Interviewer: The target is a 4-oxalocrotonate tautomerase family protein from Burkholderiales, possibly one domain of it. The binder is a 73-residue minibinder. Here are the two starting sequences.
Target: MPTLHLQLCPPQPPATLRALGQALTQISTTVLHKRSAVTALHIQQAEPSHWALGGAAPEAPMALLEIRISQGSNSAEENAAFVAQAYAALQAHLGAHTPLAEASYVTVLEVPAENWGYGGLTQAQRRKTGPPQTATGT
Starting binder: SEADEEDAQDDLQLQQMYQQMLAQYAQVRAQLEQGEISEREADALEEAAYQNYWRNYLRIRRRRAERRARRQQ

Co-folded model of the target and the binder:
Amino acid sequence: MPTLHLQLCPPQPPATLRALGQALTQISTTVLHKRSAVTALHIQQAEPSHWALGGAAPEAPMALLEIRISQGSNSAEENAAFVAQAYAALQAHLGAHTPLAEASYVTVLEVPAENWGYGGLTQAQRRKTGPPQTATGT
Amino acid sequence: SEADEEDAQDDLQLQQMYQQMLAQYAQVRAQLEQGEISEREADALEEAAYQNYWRNYLRIRRRRAERRARRQQ
């Protein structure tokens, strides 16, 4: 159900990427009550020369994380908890040698249920015919 | 200028080190897939490659910042 897009620099060891993918998926399921099986994460890595912080190349690891969820499916408290816990996971995995840059953003994007979906159906269509979602809606 | 040339040389060095780190990741993954090393060994080798790259990256960035600070006195 949610889509997660993570952009980070510098490129990380594969074990770090696996751990981040597992941690971010787990946070989506526990904090936002999303189904793991349809939580899609894409990680994109860049060299530091392709990044800027304050107009200069970074001197710390950086990350930009966006999650897309259906509008109205989570509370402001749940969103704030996701922002905090996702940032903590990024810091735990990226900040071992140099602390993660504080200007690493976690963004919760809300999309009307009629305007997105998976498997060729909108989230609104899946509410009508799909499995029940007791905690969050669509 | 000579400062522009030093910055350009730093950029070349950073790009070379970046490509070397990526090549090390790929080499370690190939060794793992071929059964030459364990997953634990592969993880350790890739972590070492990352730490070496990042340490040298920060050293070069510090050197560049020091040159700029001397010019702003």
């Amino acid at each position: 159900m949610p889509t997660l897009h993570l952009q980070l620099c510098p490129p990380q060891p594969p074990a770090t990427l696996r751990a981040l993918g597992q941690a971010l998926t787990q946070i989506s399921t526990t904090v936002l009550h999303k189904r793991s099986a349809v939580t899609a994460l894409h990680i994109q890595q860049a060299e530091p020369s392709h990044w800027a912080l304050g107009g200069a190349a970074p001197e710390a690891p950086m990350a930009l994380l966006e999650i897309r969820i259906s509008q109205g499916s989570n509370s402001a408290e749940e969103n704030a908890a996701f922002v905090a816990q996702a940032y903590a996971a990024l810091q735990a995995h990226l900040g071992a040698h140099t602390p993660l840059a504080e200007a690493s953003y976690v963004t919760v994007l809300e999309v009307p249920a009629e305007n997105w979906g998976y498997g060729g159906l909108t989230q609104a269509q899946r509410r009508k015919t799909g499995p029940p979602q007791t905690a969050t809606g669509t | 200028s000579e400062a522009d040339e030093e910055d350009a040389q730093d950029d070349l060095q950073l790009q070379q080190m970046y490509q070397q780190m990526l090549a090390q990741y790929a080499q370690v993954r190939a060794q793992l897939e071929q059964g030459e090393i364990s997953e634990r060994e592969a993880d350790a080798l890739e972590e070492a490659a990352y730490q070496n790259y990042w340490r040298n990256y920060l050293r070069i960035r510090r050197r560049r910042a020091e040159r700029r600070a001397r010019r702003q006195q």
Where do they meet?

Designer: On the target, mostly loops rich in proline: Pro10 to Pro13, Glu47 to Ser49, Ala57 to Pro61, and His97 with Thr98. A short helical stretch adds Pro14, Ala15 and Arg18. The binder covers this with two helices. Helix 1 brings Tyr18, Met21 and Tyr25; helix 2 brings a longer row from Glu39 to Leu58. All of this is computed: structures are models, and any change in binding is a prediction, not a measurement.

Interviewer: The first candidate makes two swaps in the binder, p.Tyr18His and p.Tyr50Gly. Relative to the baseline, is binding expected to rise or fall?

Designer: To fall, by a large margin in the predictions, so the baseline stays. In the baseline, Tyr18 lies against the target's Pro11 and Glu47, while Tyr50 covers Pro10, Gln12 and Pro13 and hydrogen-bonds to Gln12. The variant has no reliable modelled pose, so its new contacts can't be read. Glycine has no side chain to cover prolines, which probably hurts, though the swaps aren't separated.

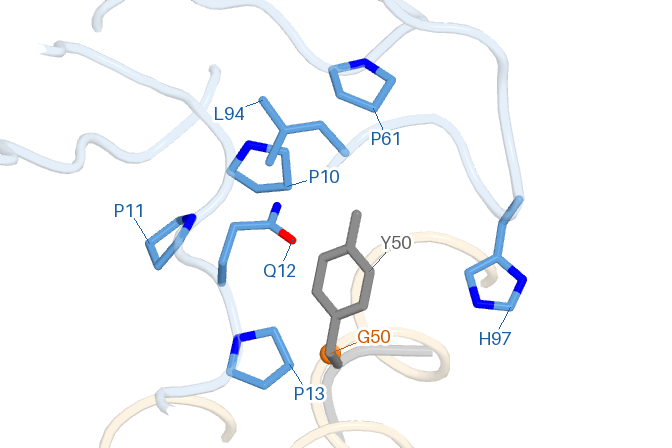
Close-up of p.Tyr50Gly laid onto the earlier design's pose, near the target's Pro10, Gln12 and Pro13, with the old side chain gray, the new one orange and target residues blue. In every panel, a dashed line is a polar contact in that particular model; the text counts only contacts that most of the models share.

Interviewer: Next, p.Tyr18Arg, p.Glu47Arg and p.Leu58Tyr together. Does this candidate sacrifice binding strength?

Designer: Yes, some strength is predicted to be lost, and the baseline stands. Binder Glu47 starts with a hydrogen bond to the target's His97, and Leu58 rests on the target's Glu59. The model doesn't place the variant dependably, so the contacts can't say which of the three swaps matters.

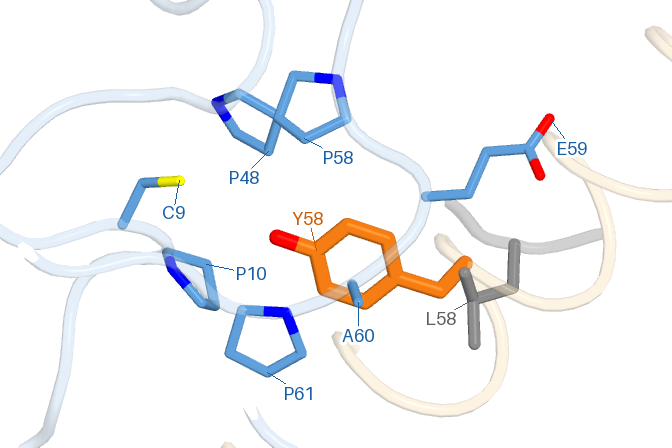
Close-up of p.Leu58Tyr beside the target's Glu59, Ala60 and Pro61.

Interviewer: Evaluate p.Asp43Ala with p.Leu58Phe: better binder, worse binder, or equivalent?

Designer: A worse binder, by prediction; the baseline is kept. Asp43 touches the target's Ala15 and forms a salt bridge with its Arg18. Alanine carries no charge to pair with that arginine, a likely cost. The variant's pose is too uncertain to show what Phe58 does at Glu59.

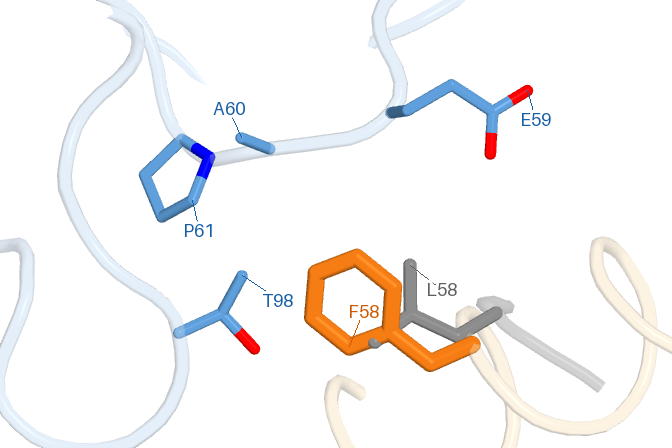
Close-up of p.Leu58Phe, with the target's Glu59, Ala60, Pro61 and Thr98.

Interviewer: In the computational model, do p.Tyr57Phe and p.Leu58Glu tighten or loosen the complex with the target?

Designer: They loosen it, and the baseline doesn't change. Tyr57 sits against the target's Pro48 and hydrogen-bonds to the backbone of Pro58. Phenylalanine lacks the hydroxyl group, so that bond is presumably gone. Again there is no dependable pose to confirm it, and Glu58 arrives at the same time.

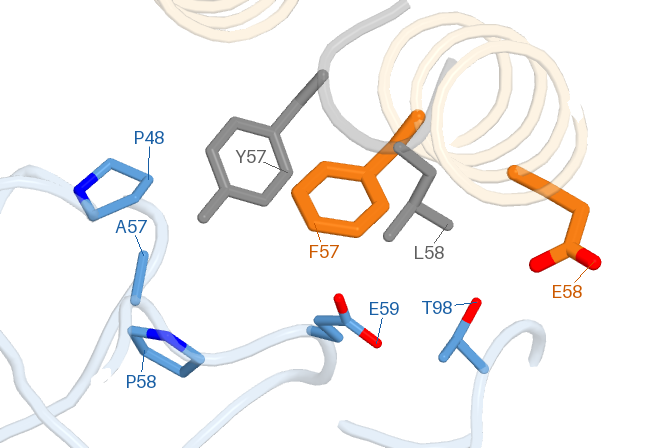
Close-up of p.Tyr57Phe and p.Leu58Glu around the target's Pro48, Pro58 and Glu59.

Interviewer: Now p.Asp43Leu and p.Leu58Lys. Should predicted binding go up or down against the baseline?

Designer: Down, so the baseline holds. Leucine at 43 is greasy but uncharged, and probably leaves the target's Arg18 without its partner. Lys58 brings a positive charge near the target's Glu59, which looks attractive on paper, yet the pair still loses. The modelled pose is too unsure to say more.

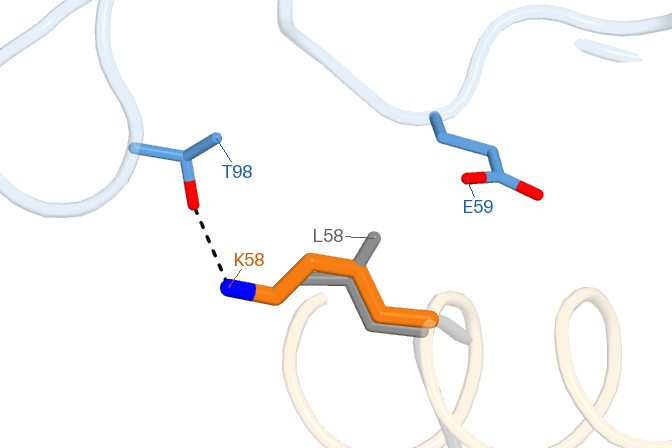
Close-up of p.Leu58Lys near the target's Glu59 and Thr98.

Interviewer: Does the candidate with p.Glu46Gln and p.Tyr50Glu give up binding strength?

Designer: Yes, it is predicted to bind less well, and the baseline remains. Glu46 lies on the target's Pro14, and Tyr50 is the aromatic cover over Pro10, Gln12 and Pro13. A charged glutamate probably suits those prolines poorly. The variant's own contacts are unresolved, and the result belongs to the pair.

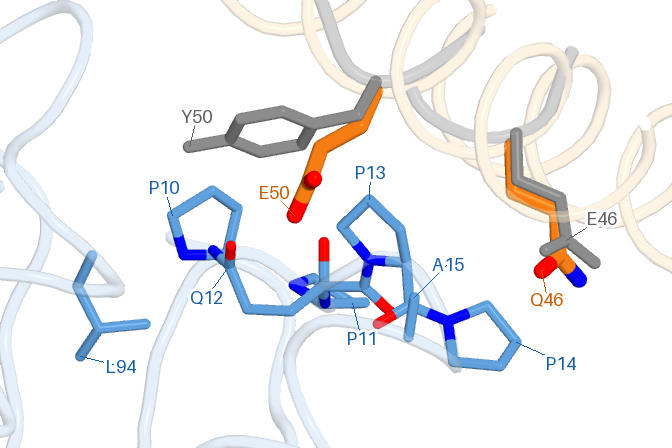
Close-up of p.Tyr50Glu and p.Glu46Gln laid onto the earlier design's pose, near the target's Pro10, Gln12, Pro13 and Pro14.

Interviewer: Take p.Tyr18Ser, p.Leu22Tyr and p.Glu47Lys as one candidate. Better, worse, or equivalent?

Designer: Equivalent, as far as the predictions can tell, so it isn't carried forward. This time the pose is readable. Ser18 swaps Tyr18's packing for a hydrogen bond to the target's Glu47. Tyr22 now leans on Pro11, which Leu22 only grazes. Lys47 loses the bond to His97 and makes only slight contact with Pro13. The gains and losses may simply offset each other.

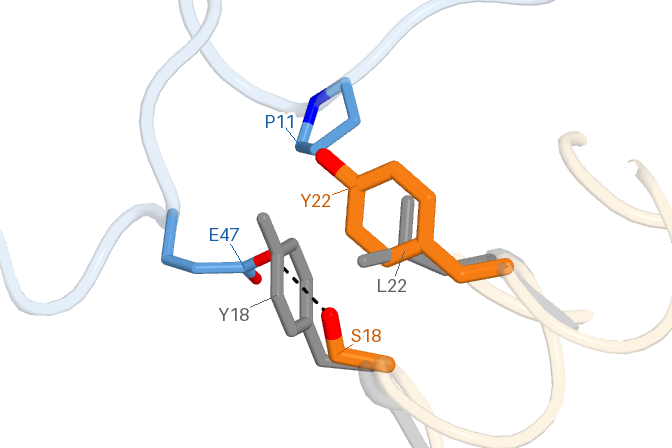
Close-up of p.Tyr18Ser and p.Leu22Tyr beside the target's Pro11 and Glu47.

Interviewer: And p.Met21Phe, p.Glu47Arg and p.Tyr53His: do they tighten or loosen the modelled complex?

Designer: They loosen it badly; the baseline stays. Before the swaps, Met21 fits against the target's Pro11, Glu47 bonds to His97, and Tyr53 rests on Pro10. Afterwards no placement is trustworthy. The contacts don't reveal which swap does the damage.

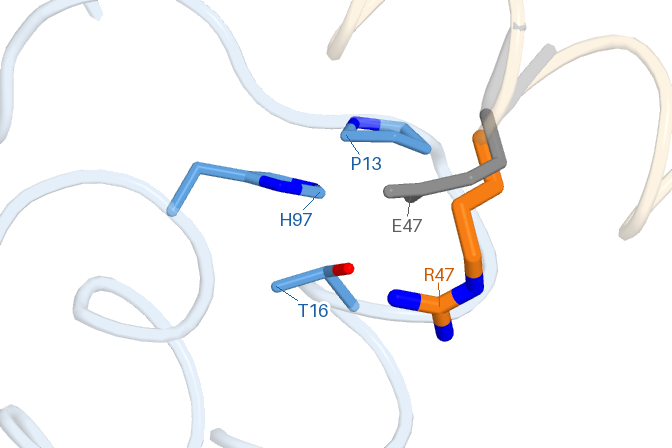
Close-up of p.Glu47Arg laid onto the earlier design's pose, near the target's Pro13, Thr16 and His97.

Interviewer: The next candidate has p.Leu14Thr, p.Glu46Gln and p.Gln51Leu. Is predicted binding likely to rise or fall?

Designer: To rise, and this candidate becomes the new baseline. Position 14 has no steady contact before or after. Gln46 keeps the packing on the target's Pro14. Leu51 gives up Gln51's hydrogen bond to His97 but still packs on it. Elsewhere, binder Arg61 gains a salt bridge with the target's Glu59, an opposite-charge pairing that may help. Credit goes to the set.

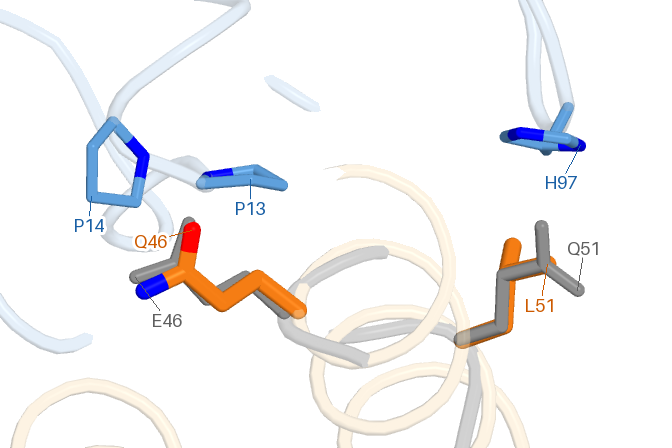
Close-up of p.Glu46Gln and p.Gln51Leu beside the target's Pro13, Pro14 and His97.

Interviewer: On that new baseline, p.Arg29Glu and p.Ala65Arg. Is binding strength sacrificed?

Designer: No, it is predicted to improve, so the baseline moves again. Arg65 forms a salt bridge with the target's Glu59, where Ala65 touches nothing steadily. That added charge pair is a plausible reason. Glu29 only brushes Pro14, and Tyr53 regains its packing on Pro10.

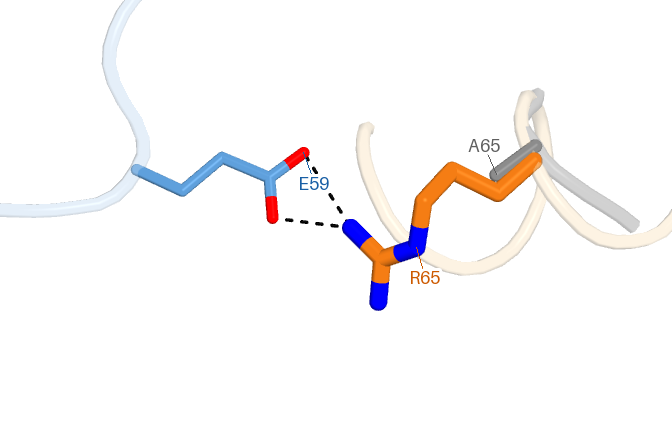
Close-up of p.Ala65Arg reaching the target's Glu59.

Interviewer: Now p.Glu29Ile and p.Asp43Ile. A better binder, a worse one, or no different?

Designer: Worse, in the predictions, and the baseline is retained. Ile29 has the same faint contact with the target's Pro14 as Glu29. Ile43 still packs on Ala15 but loses the salt bridge with Arg18. The missing charge pair is the likeliest cost, though the two swaps aren't tested apart.

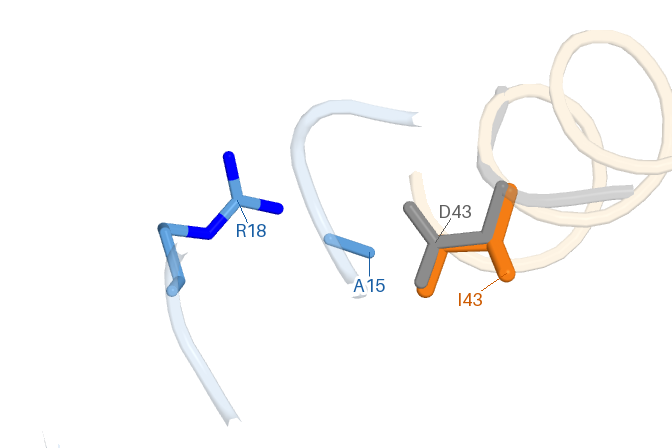
Close-up of p.Asp43Ile near the target's Ala15 and Arg18.

Interviewer: What about p.Glu47Tyr with p.Trp54His? Does the computed complex get tighter or looser?

Designer: Much looser, so the baseline is unchanged. Trp54 spans the target's Pro10, Glu59, Ala60, Pro61 and Thr98, and hydrogen-bonds to Thr98. Histidine is smaller and probably can't cover so much. The variant's pose isn't reliable, and Glu47's bond to His97 is put at risk too.

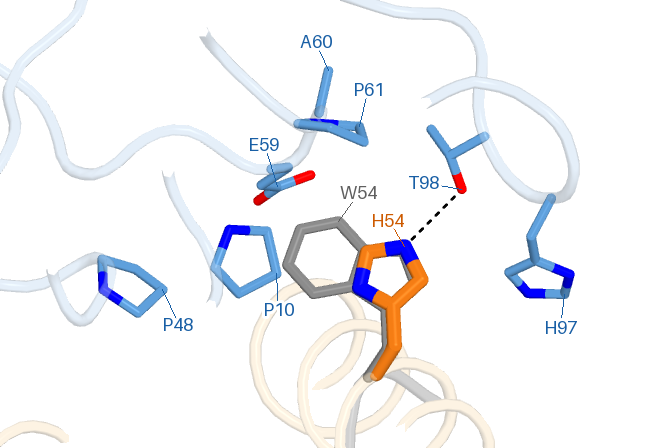
Close-up of p.Trp54His among the target's Pro10, Glu59, Pro61 and Thr98.

Interviewer: With p.Gln46Met and p.Tyr50Ile, would binding be expected to strengthen or weaken?

Designer: To weaken, which leaves the baseline in place. Met46 keeps its place on the target's Pro14. Ile50 still packs on Gln12 and Pro13 and adds Pro11, but loses Pro10 and the hydrogen bond to Gln12. Isoleucine has neither ring nor hydroxyl, a probable reason. Tyr25 also lets go of Gln12 and Pro13, and Glu47 loses its bond to His97.

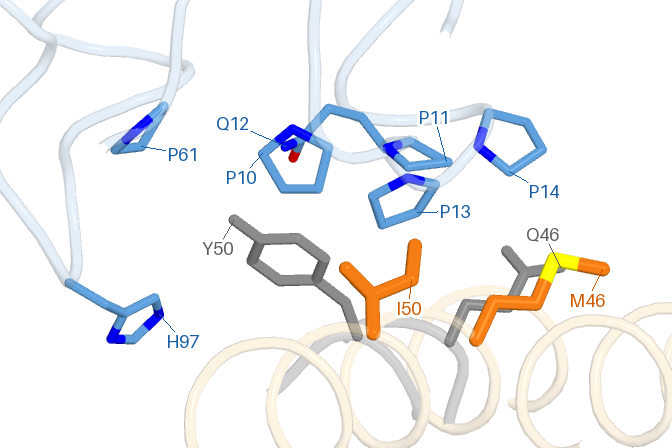
Close-up of p.Tyr50Ile and p.Gln46Met across the target's Pro10 to Pro14.

Interviewer: Next, p.Gln20Asp and p.Tyr53Arg. Does this cost binding strength?

Designer: No, strength is predicted to improve, and this is the new baseline. The contacts don't clearly explain it. Asp20 touches nothing steadily, and Arg53 loses Tyr53's packing on the target's Pro10. Meanwhile Tyr18 spreads onto Pro10 and Pro48, and Asp11 reaches Ser49, but Glu39 loses a salt bridge with Arg18.

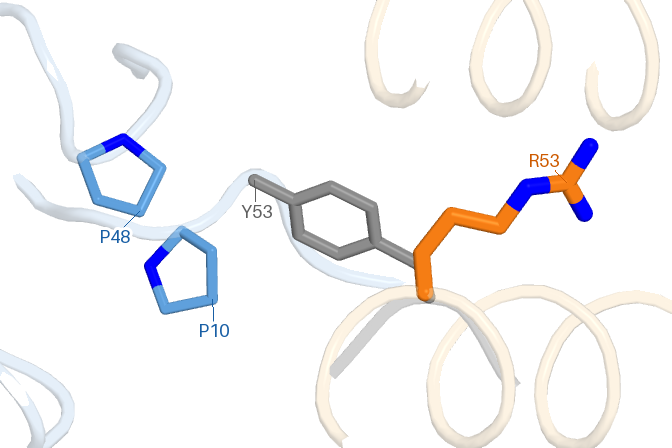
Close-up of p.Tyr53Arg near the target's Pro10 and Pro48.

Interviewer: Position 53 comes up again: p.Tyr18Thr, p.Glu39Gln and p.Arg53Phe. Better, worse, or equivalent?

Designer: Better, by prediction, and it becomes the baseline. Phe53 packs on the target's Pro10 and Pro48, where Arg53 has no steady contact; an aromatic ring plausibly suits those prolines. Thr18 is smaller and keeps only Pro11 and Glu47. Gln39, like Glu39, barely meets Arg18. Thr14 and Leu22 also gain contacts, on Pro48 and Pro11. The three swaps share the credit.

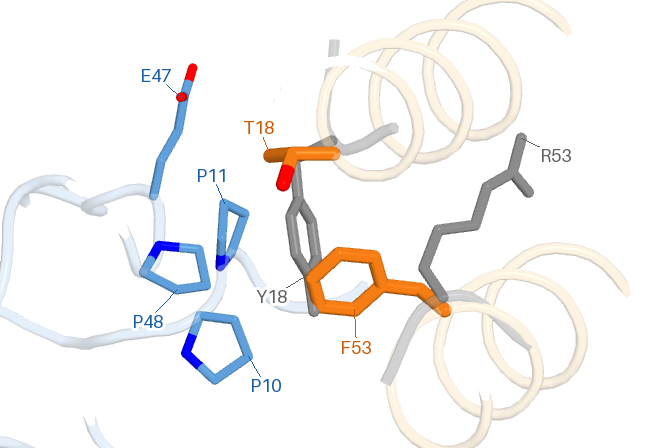
Close-up of p.Tyr18Thr and p.Arg53Phe with the target's Pro10, Pro11, Glu47 and Pro48.

Interviewer: Then p.Gln15Asn, p.Gln19Asp and p.Leu51Phe. Is the modelled complex tightened or loosened?

Designer: Loosened, despite several new contacts, so the baseline stays. Asn15 hydrogen-bonds to the target's Ser49, and Phe51 adds Ala96 to His97. But Asp19 sits near the target's Glu47, and two negative charges probably repel. Glu47 of the binder also loses its bond to His97, and Trp54 its bond to Thr98.

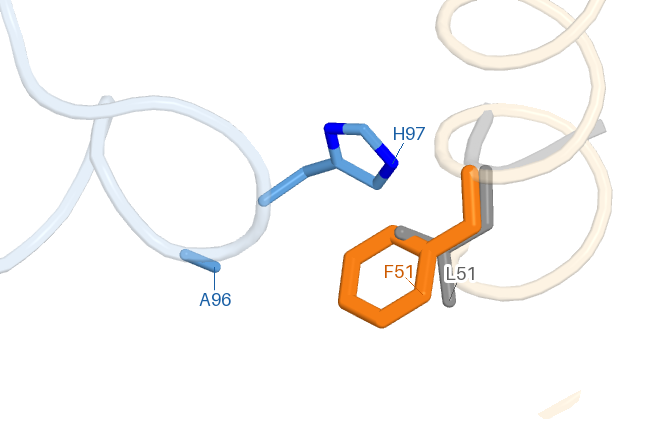
Close-up of p.Leu51Phe beside the target's Ala96 and His97.

Interviewer: Consider p.Gln46Ile and p.Tyr57Val. Does predicted binding go up or down?

Designer: Down, steeply; the baseline is kept. Val57 has no steady contact, so both the packing on the target's Pro48 and the hydrogen bond to Pro58's backbone vanish. Valine is small and has no hydroxyl, which fits the loss. Ile46 shifts from Pro14 to Pro13, and Asp43's salt bridge with Arg18 goes as well.

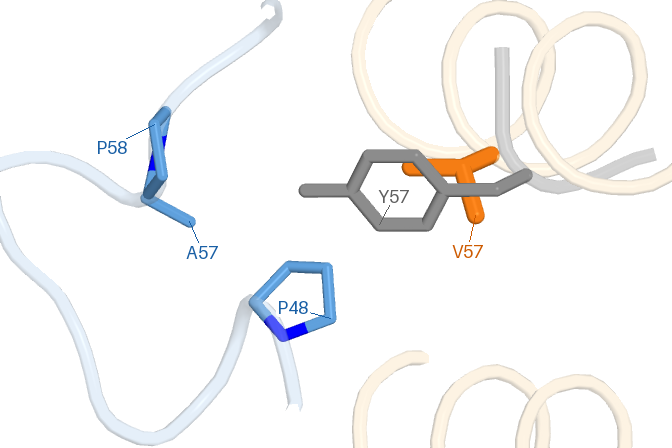
Close-up of p.Tyr57Val near the target's Pro48, Ala57 and Pro58.

Interviewer: And p.Met21Ala, p.Tyr25Ser and p.Gln46Glu: is strength given up here?

Designer: Yes, a great deal, according to the predictions, and the baseline stands. Ala21 loses the target's Pro11. Ser25 only skims Pro14, where Tyr25 covers Gln12, Pro13 and Pro14. Glu46 still packs on Pro14. Two larger side chains shrinking at once probably strips helix 1 of much of its grip.

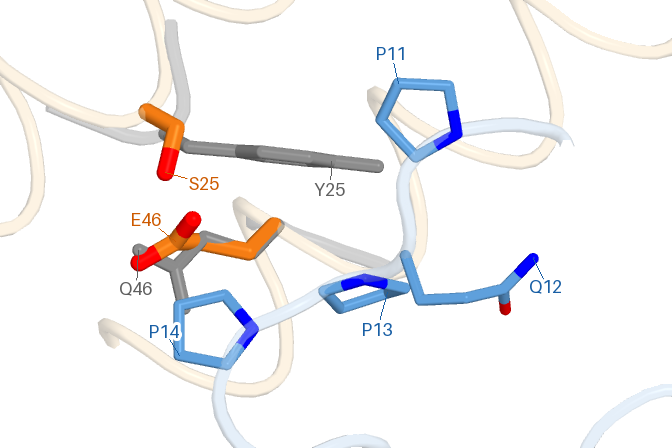
Close-up of p.Tyr25Ser and p.Gln46Glu beside the target's Gln12, Pro13 and Pro14.

Interviewer: So which design comes out on top?

Designer: The one with Thr18, Gln39 and Phe53, built on the earlier gains. It is predicted to be far better than the start, with a confident modelled interface.
Best design: SEADEEDAQDDLQTQQMTQDMLAQYAQVEAQLEQGEISQREADALQEAAYLNFWRNYLRIRRRRRERRARRQQ

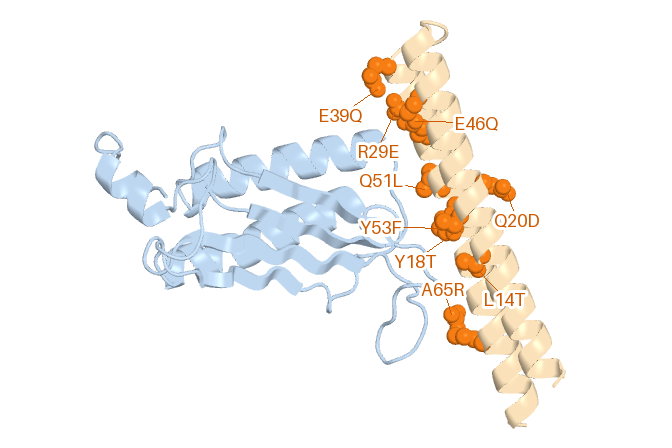
The whole complex, target pale blue and binder pale orange, with side chains that differ from the start shown as orange spheres.

Interviewer: What does this target want from a binder?

Designer: The predictions favor broad, mostly aromatic cover over the prolines. Tyr50, Trp54 and Tyr57 carry much of helix 2, and every candidate that replaces one of them is predicted to lose. Tyr50 and Tyr57 pair a ring with a hydroxyl, and Trp54 also bonds to Thr98. On helix 1, Met21 and Tyr25 look worth keeping, though their swaps always come in company.

Charge matters at two places. Asp43 faces the target's Arg18, and alanine, leucine and isoleucine there all sit in losing candidates. Arg61 and Arg65 face the target's Glu59, and both salt bridges appear in improved designs. Avoid adding negative charge near the target's Glu47.

Some positions are more forgiving. Position 18 accepts threonine, and serine in a candidate that breaks even, but histidine and arginine sit in losing ones. Position 53 does well with phenylalanine, and even arginine appears in a gain. Leu51 suits His97 better than the larger phenylalanine seems to. At 58, keep leucine: tyrosine, phenylalanine, glutamate and lysine all appear in losers. At 46, glutamine is the safest choice, though it has one loss beside Tyr50Glu.

Since every candidate combines swaps, these are leanings, not proof, and whether any of these designs really binds is unknown.